# Mutating an antibody Fv against an HMA domain-containing protein

Our target was an HMA domain-containing protein, or one domain of it: MSTQKFKTNIKCGGCISTVTPVLDKTPGIYKWEVDTNNPDKILTIEGDATSEAVIKAVQGAGFTATELKD

We started from this antibody Fv: VH: EVQLVESGGGVVQPGGSLRLSCAASGFTFSDYIMHWVRQAPGKGLEWVSVISDDSEYIYYADSVKGRFSISRDDSKNSLYLQMNSLRTEDTALYYCAKLISIGIYTSGQPYPEKEVWGQGTTVTVSS VL: QSVLTQPPSASGTPGQRVTISCSGSSSNSAARYINWYQQLPGTAPKLLIYSDNRRASGVPDRFSGSKSGTSASLAISGLQSEDEADYYCAAKERGTIWVFGGGTKLTVL

Predicted starting complex, target first:
Amino acid sequence: MSTQKFKTNIKCGGCISTVTPVLDKTPGIYKWEVDTNNPDKILTIEGDATSEAVIKAVQGAGFTATELKD
Amino acid sequence: EVQLVESGGGVVQPGGSLRLSCAASGFTFSDYIMHWVRQAPGKGLEWVSVISDDSEYIYYADSVKGRFSISRDDSKNSLYLQMNSLRTEDTALYYCAKLISIGIYTSGQPYPEKEVWGQGTTVTVSS
Amino acid sequence: QSVLTQPPSASGTPGQRVTISCSGSSSNSAARYINWYQQLPGTAPKLLIYSDNRRASGVPDRFSGSKSGTSASLAISGLQSEDEADYYCAAKERGTIWVFGGGTKLTVL
Repeated sequence: MSTQKFKTNIKCGGCISTVTPVLDKTPGIYKWEVDTNNPDKILTIEGDATSEAVIKAVQGAGFTATELKD
Repeated sequence: EVQLVESGGGVVQPGGSLRLSCAASGFTFSDYIMHWVRQAPGKGLEWVSVISDDSEYIYYADSVKGRFSISRDDSKNSLYLQMNSLRTEDTALYYCAKLISIGIYTSGQPYPEKEVWGQGTTVTVSS
Repeated sequence: QSVLTQPPSASGTPGQRVTISCSGSSSNSAARYINWYQQLPGTAPKLLIYSDNRRASGVPDRFSGSKSGTSASLAISGLQSEDEADYYCAAKERGTIWVFGGGTKLTVL
């Protein structure tokens, strides 16, 4: 289990509706949160999904995601 | 206005088959992950199966794996559960459900999704 | 095998505060959001609490949820006779799989 963070362009409630089924169906994501008030629209993932799987899921919904590493 | 209505339940003998249907209305069915959940008489809730919006991800509870098959027809706004090789322990009320997301957005954002359950359809497996 | 354990029953008198526990058995239980459902006799389950501590629309504020580690709790303050029901915790496992607790029958004395 790990916490992963991504910079995204998920800006609004309508964007959240679009990305929700994609994140909810991604194996290894146990919970997710988007901070739309943050200028970087930070997506936080808890689980054992790879960063590549998360990025692919977000891209499949029509958005961008860049992993934020230490 | 948002509704899920199950049908197709009935009485069958062990080893028999049934196909359950769930008709959705009042929301864009093709956008949502859909579930079957069952409840044996006097017992708790048991998750049975899930199908993703595009049918790419399909999962089953271990108790039904290999015997039940979930499917959807988005043109008919319908979810299905094909139940084969039925056993007495499959006797239950079967619910169709649109369960809530595991995601949230930062405080001040509206609740993104409403959870919806049908009224259920009864399956009885007995000799 | 349920990974979410609830007491089979709970009770209280009107006006009291009652809590119902939900404990996970998996080392990954802390990563999961816990939802709570109320089921009145003869009805479908109704979502009360989602994401550990957020109330669903229309749920009175006397219902609250909390989570610490692998243990979650539903609290009902100002207990009322209409609160007599079955209560379930639930969590989404790996991706799209769901698990329900065994349920707790709440009796209002």

The site combined a helical face of the target, including P21, D24 and K25, with a strand running from Y30 to D35 and the neighbouring loops. At the start, the antibody's CDR-H2 surrounded target K25, CDR-H3 paired with the strand, and the light chain lay against target M1, Y30 and K31.

HC and LC mark the antibody's heavy and light chains, each numbered sequentially. All structures and effects on binding here were a prediction model's presumably reasonable guesses, and none was measured. Each variant was made from, and compared with, the best design so far, which we'll call the template.

1. We began with HC S52R in CDR-H2, and predicted binding was much weaker. The serine had rested against target K25; with arginine, the complex could not be modelled reliably. A long, positive side chain beside a lysine probably brought both crowding and repulsion.

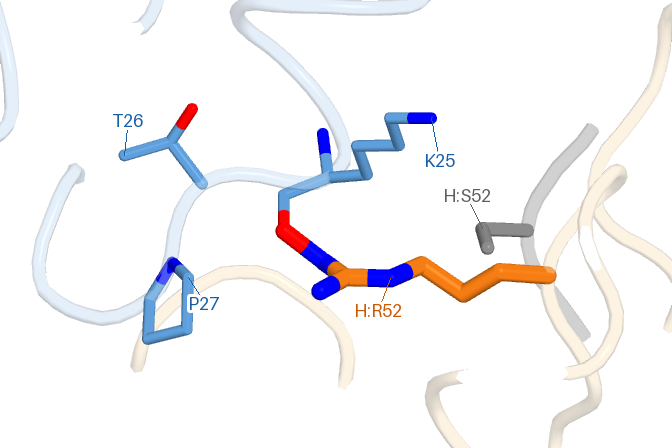
HC S52R near target K25, T26 and P27, with the old side chain gray, the new one orange and target residues blue. Here and below, any dashes link polar atoms that lie close in one sampled model; a bond that most other predictions lack is treated as absent in the text.

2. Pairing HC D31W with HC S107Q lowered predicted affinity. HC position 31 only grazed target P21 with either side chain. In CDR-H3, the glutamine hydrogen-bonded to target T36 and leaned on N37, but HC I102 lost a backbone hydrogen bond to target W32, which may have outweighed those gains.

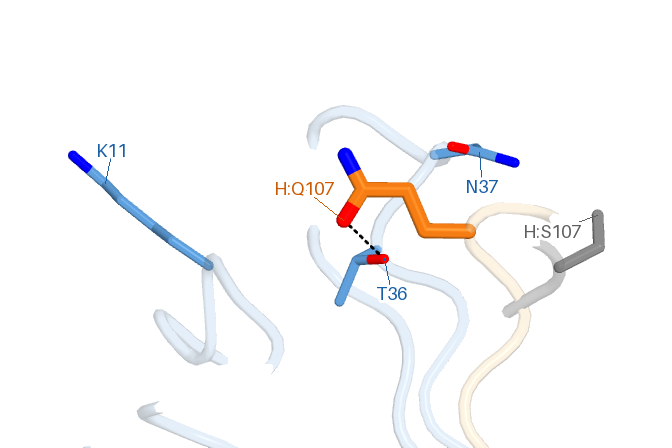
HC S107Q near target K11, T36 and N37, with the old binder laid onto the new pose.

3. In CDR-L3, LC R94S and LC T96P together were predicted to stabilize the complex. The arginine had touched target Y30 and formed a salt bridge with D48; serine instead hydrogen-bonded to the backbone of target G28. Proline kept the threonine's contact with target K25 and perhaps stiffened the loop. We couldn't separate their contributions, and both entered the template.

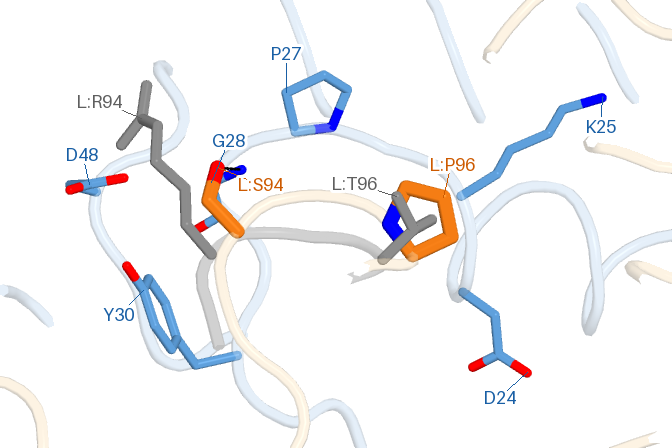
LC R94S and LC T96P with target D24, K25, P27, G28, Y30 and D48.

4. The variant carrying HC G103A and LC Y33D ranked lower. The alanine met target W32, and the aspartate formed a salt bridge with target K31. However, HC I104 and HC T106 lost their backbone hydrogen bonds to the target strand, suggesting that this pairing was worth more than the new contacts.

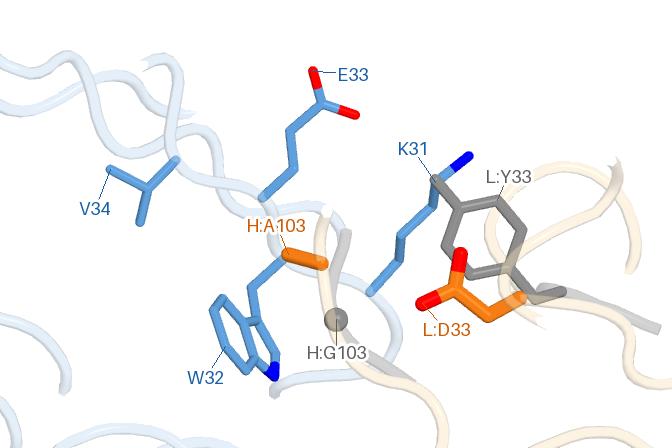
LC Y33D and HC G103A with target K31, W32, E33 and V34.

5. With HC D53G and LC N28K, predicted affinity fell. Glycine gave up a salt bridge to target K25, although HC E56 picked one up. In CDR-L1, lysine stayed against target M1 but lost the asparagine's hydrogen bond and packing with target Y30. Either loss could have mattered.

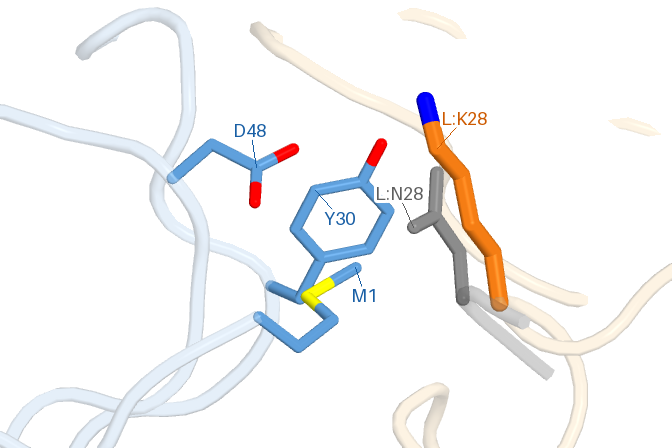
LC N28K beside target M1, Y30 and D48.

6. HC I104R with LC Y33F was predicted to destabilize the complex. The arginine preserved the backbone pairing with target W32 and V34 and added a salt bridge to E33, while phenylalanine lay against target K31 as tyrosine had. These contacts didn't explain the decline.

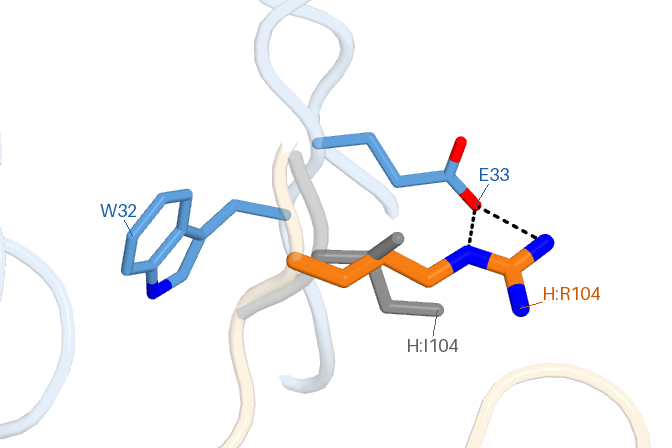
HC I104R beside target W32 and E33.

7. Next came HC I33D and HC Q109H, and predicted affinity fell sharply, with no dependable model of the complex. The CDR-H1 isoleucine had covered target P21, D24 and K25, whereas the glutamine had no lasting contact. A plausible cause was replacing hydrophobic packing with a negative charge beside target D24.

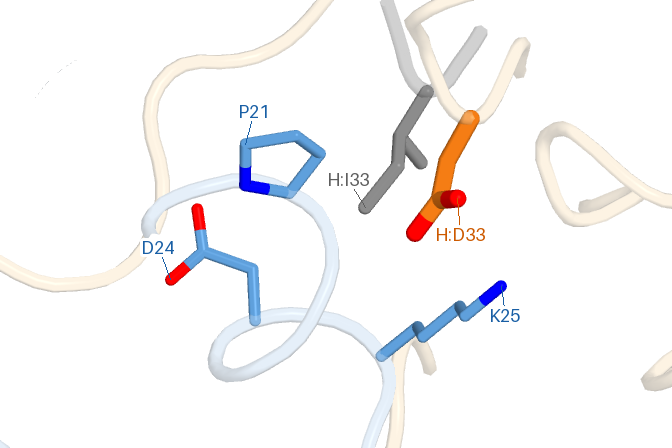
HC I33D facing target P21, D24 and K25.

8. HC S107T plus LC N28R left predicted binding about the same. The arginine retained contacts with target M1 and Y30 and added a salt bridge to D48. Meanwhile, threonine largely let go of target T36 and N37, and CDR-H3 lost two backbone bonds to the strand. The effects may have cancelled, and the template stayed.

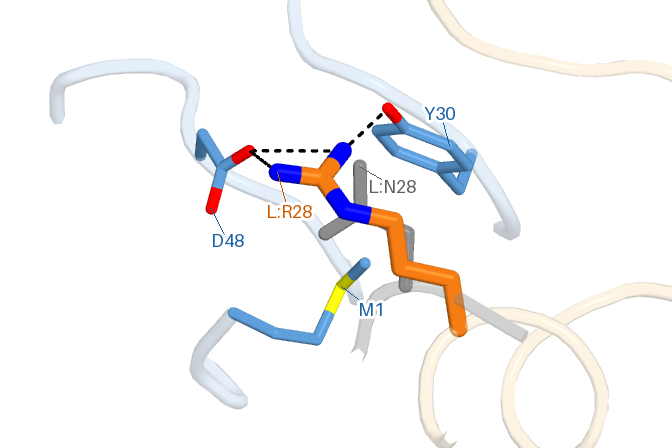
LC N28R beside target M1, Y30 and D48.

9. Combining HC I102W and HC P112L also left predicted affinity essentially unchanged. The isoleucine's packing against target K31 and W32 gave way to a backbone hydrogen bond to target D24, while HC position 112 stayed out of steady contact. The extra bulk apparently bought nothing, and neither mutation was kept.

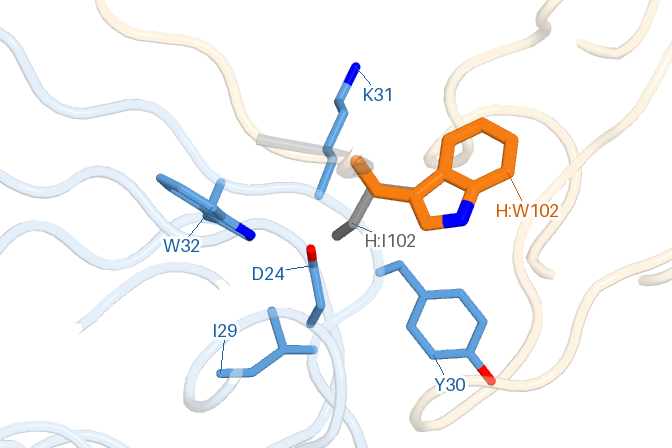
HC I102W among target D24, I29, Y30, K31 and W32.

10. For HC D54Y with LC Y33F, predicted binding was weaker. The aspartate's salt bridge to target K25 became a glancing tyrosine contact, and a new bridge from HC E56 seemingly didn't compensate. Phenylalanine still touched target K31, though the missing hydroxyl might also have carried a cost.

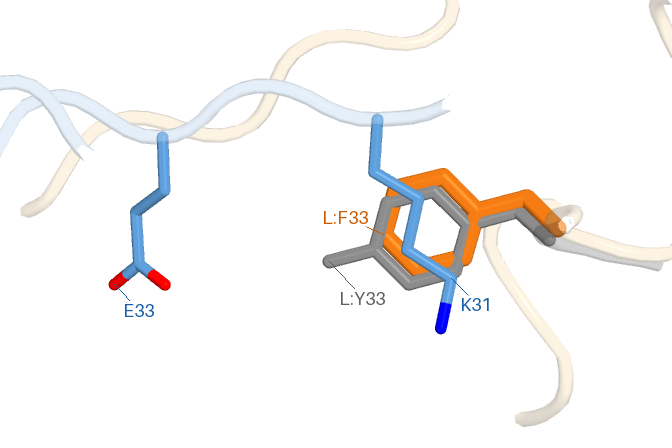
LC Y33F beside target K31 and E33.

11. HC I33T and LC D52E together ranked lower. In CDR-L2, the longer glutamate reached target K31 to form a salt bridge. The smaller threonine, though, lost the isoleucine's hold on target P21, D24 and K25, again suggesting that the helix needed a hydrophobic partner here.

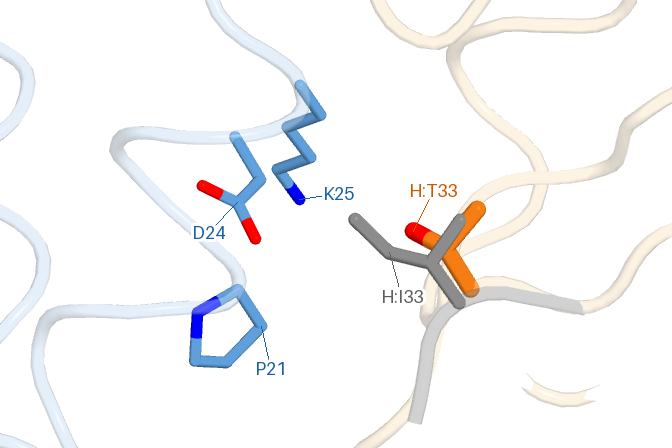
HC I33T facing target P21, D24 and K25.

12. With the single mutation HC T106S, predicted affinity rose. Serine kept the backbone pairing with target V34, gave up packing on E33, and hydrogen-bonded to T36 in place of a second bond to V34. Removing the methyl group may have let the hydroxyl settle more comfortably at the strand's end. This became the template.

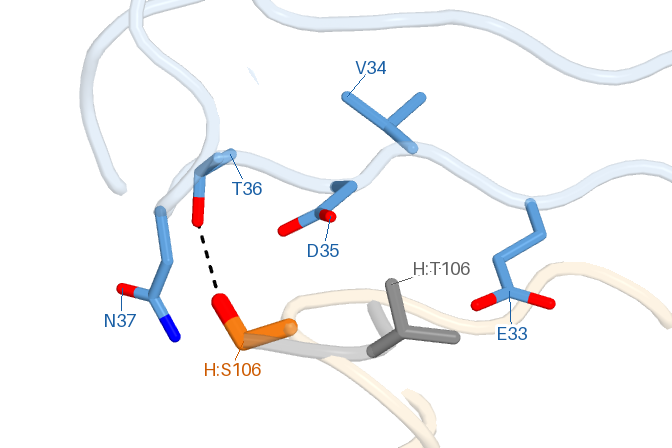
HC T106S along target E33, V34, D35, T36 and N37.

13. LC Y33D, now on its own, was predicted to destabilize the complex greatly. Aspartate again formed a salt bridge with target K31, but HC Y105 lost its contacts with target I16, T20 and W32. The LC tyrosine ring may therefore have helped position CDR-H3, a job a charge pair couldn't do.

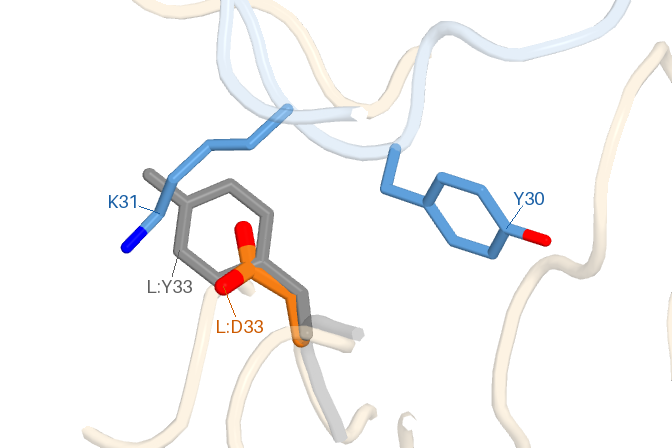
LC Y33D beside target Y30 and K31.

14. HC L99F, at the base of CDR-H3, ranked about level with the template and wasn't kept. Neither side chain made sustained contact with the target. Farther along the loop, a hydrogen bond to target T36 passed from HC S106 to HC S107, with no evident net benefit.

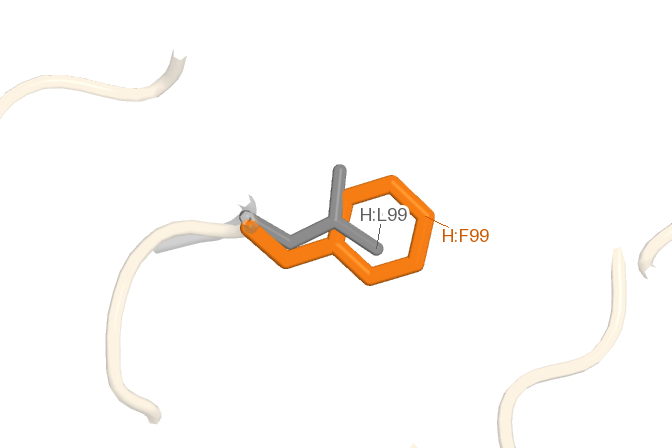
HC L99F, with no target residue near enough to be drawn.

15. When HC I104R was combined with HC P110Y, predicted affinity was lower. Arginine kept the backbone pairing and the contact with target E33, this time without a salt bridge, and HC position 110 had no steady contact. The contacts offered no explanation, though isoleucine and proline may have supported the loop's shape better.

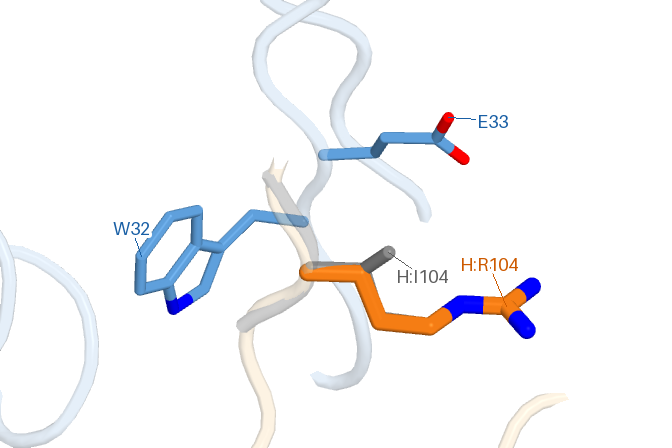
HC I104R beside target W32 and E33.

16. HC Q109D together with LC A31S gave weaker predicted binding. HC position 109 remained without a stable partner, and serine touched target M1 just as alanine had. A polar group may have suited that methionine less well, but the contacts left the cause open.

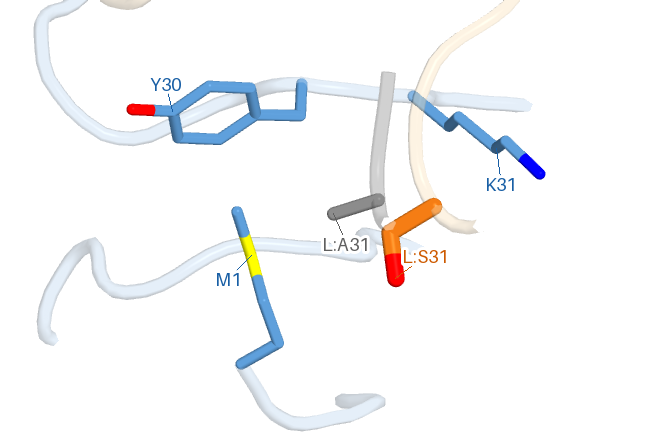
LC A31S near target M1, Y30 and K31.

17. HC I33Y alone ranked far lower. Tyrosine hydrogen-bonded to the backbone of target P21 and K25 but no longer packed against D24 and K25. HC D53 also lost its salt bridge to target K25, and HC Y57 its contact with target P27. The ring was probably too large for this spot.

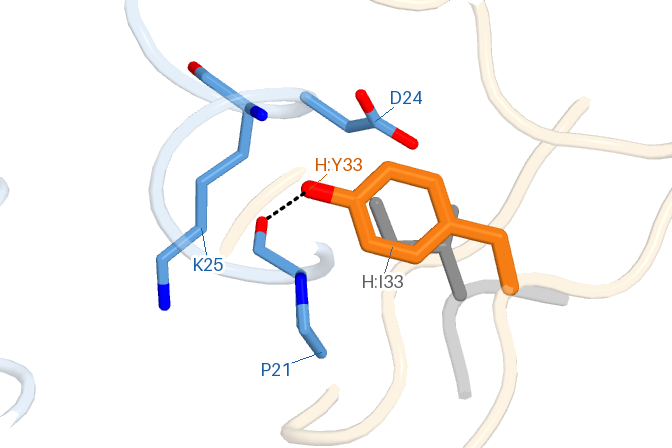
HC I33Y facing target P21, D24 and K25.

18. With HC I102T and LC N28A, predicted binding was stronger. Threonine relinquished the isoleucine's contacts with target D24, Y30 and W32, while alanine touched target M1 in place of Y30. Elsewhere, HC S106 and HC S107 gained hydrogen bonds at target D35 and T36, so CDR-H3 may have seated better. Both mutations were kept, their separate effects unknown.

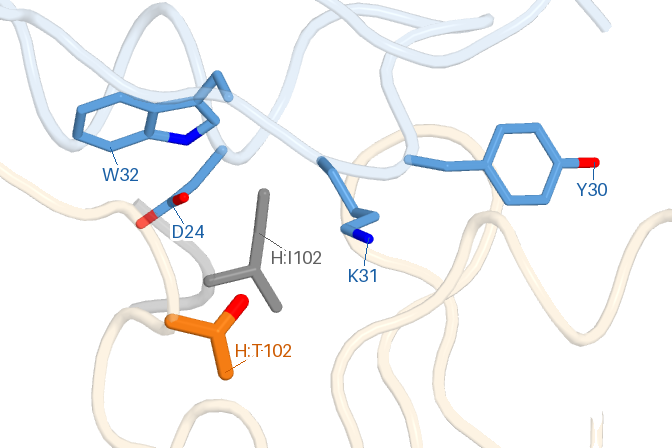
HC I102T among target D24, Y30, K31 and W32.

That last variant was the best overall and ranked far higher than the start, with a confidently predicted interface. It carried HC I102T, HC T106S, LC N28A, LC R94S and LC T96P: VH: EVQLVESGGGVVQPGGSLRLSCAASGFTFSDYIMHWVRQAPGKGLEWVSVISDDSEYIYYADSVKGRFSISRDDSKNSLYLQMNSLRTEDTALYYCAKLISTGIYSSGQPYPEKEVWGQGTTVTVSS VL: QSVLTQPPSASGTPGQRVTISCSGSSSASAARYINWYQQLPGTAPKLLIYSDNRRASGVPDRFSGSKSGTSASLAISGLQSEDEADYYCAAKESGPIWVFGGGTKLTVL

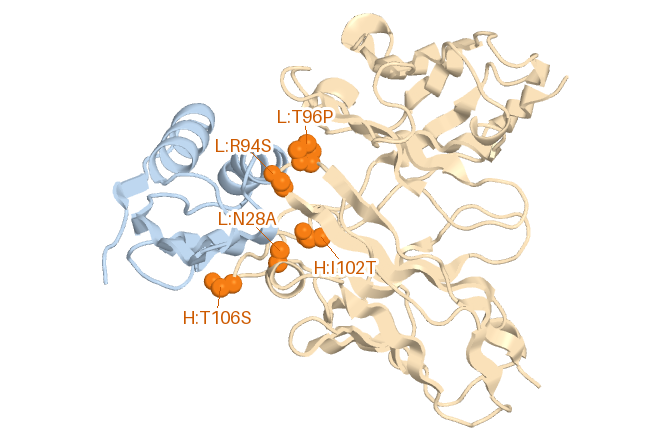
The final complex, with the target pale blue, the binder pale orange and the mutated side chains as orange spheres.

So what did this target want from a binder? At the helix, the predictions favored a medium-sized hydrophobic residue, HC I33, against target D24 and K25; acidic, smaller polar and aromatic replacements all appeared in lower-ranked variants. Around target K25, they favored a small HC S52 alongside the acidic HC D53 and HC D54.

Along the strand, they favored backbone pairing through HC I104 and HC S106, with aromatic HC Y105 packed alongside and small hydroxyl side chains at HC positions 106 and 107 meeting target D35 and T36. On the light chain, they favored LC Y33 against target K31 and, as parts of paired mutations, compact residues at LC positions 28, 94 and 96.

The predictions argued against crowding target K25, stripping away its acidic partners, or disturbing the strand pairing. They also gave little reason to chase salt bridges: no variant that added one to target K31, E33 or D48 ranked higher than its template.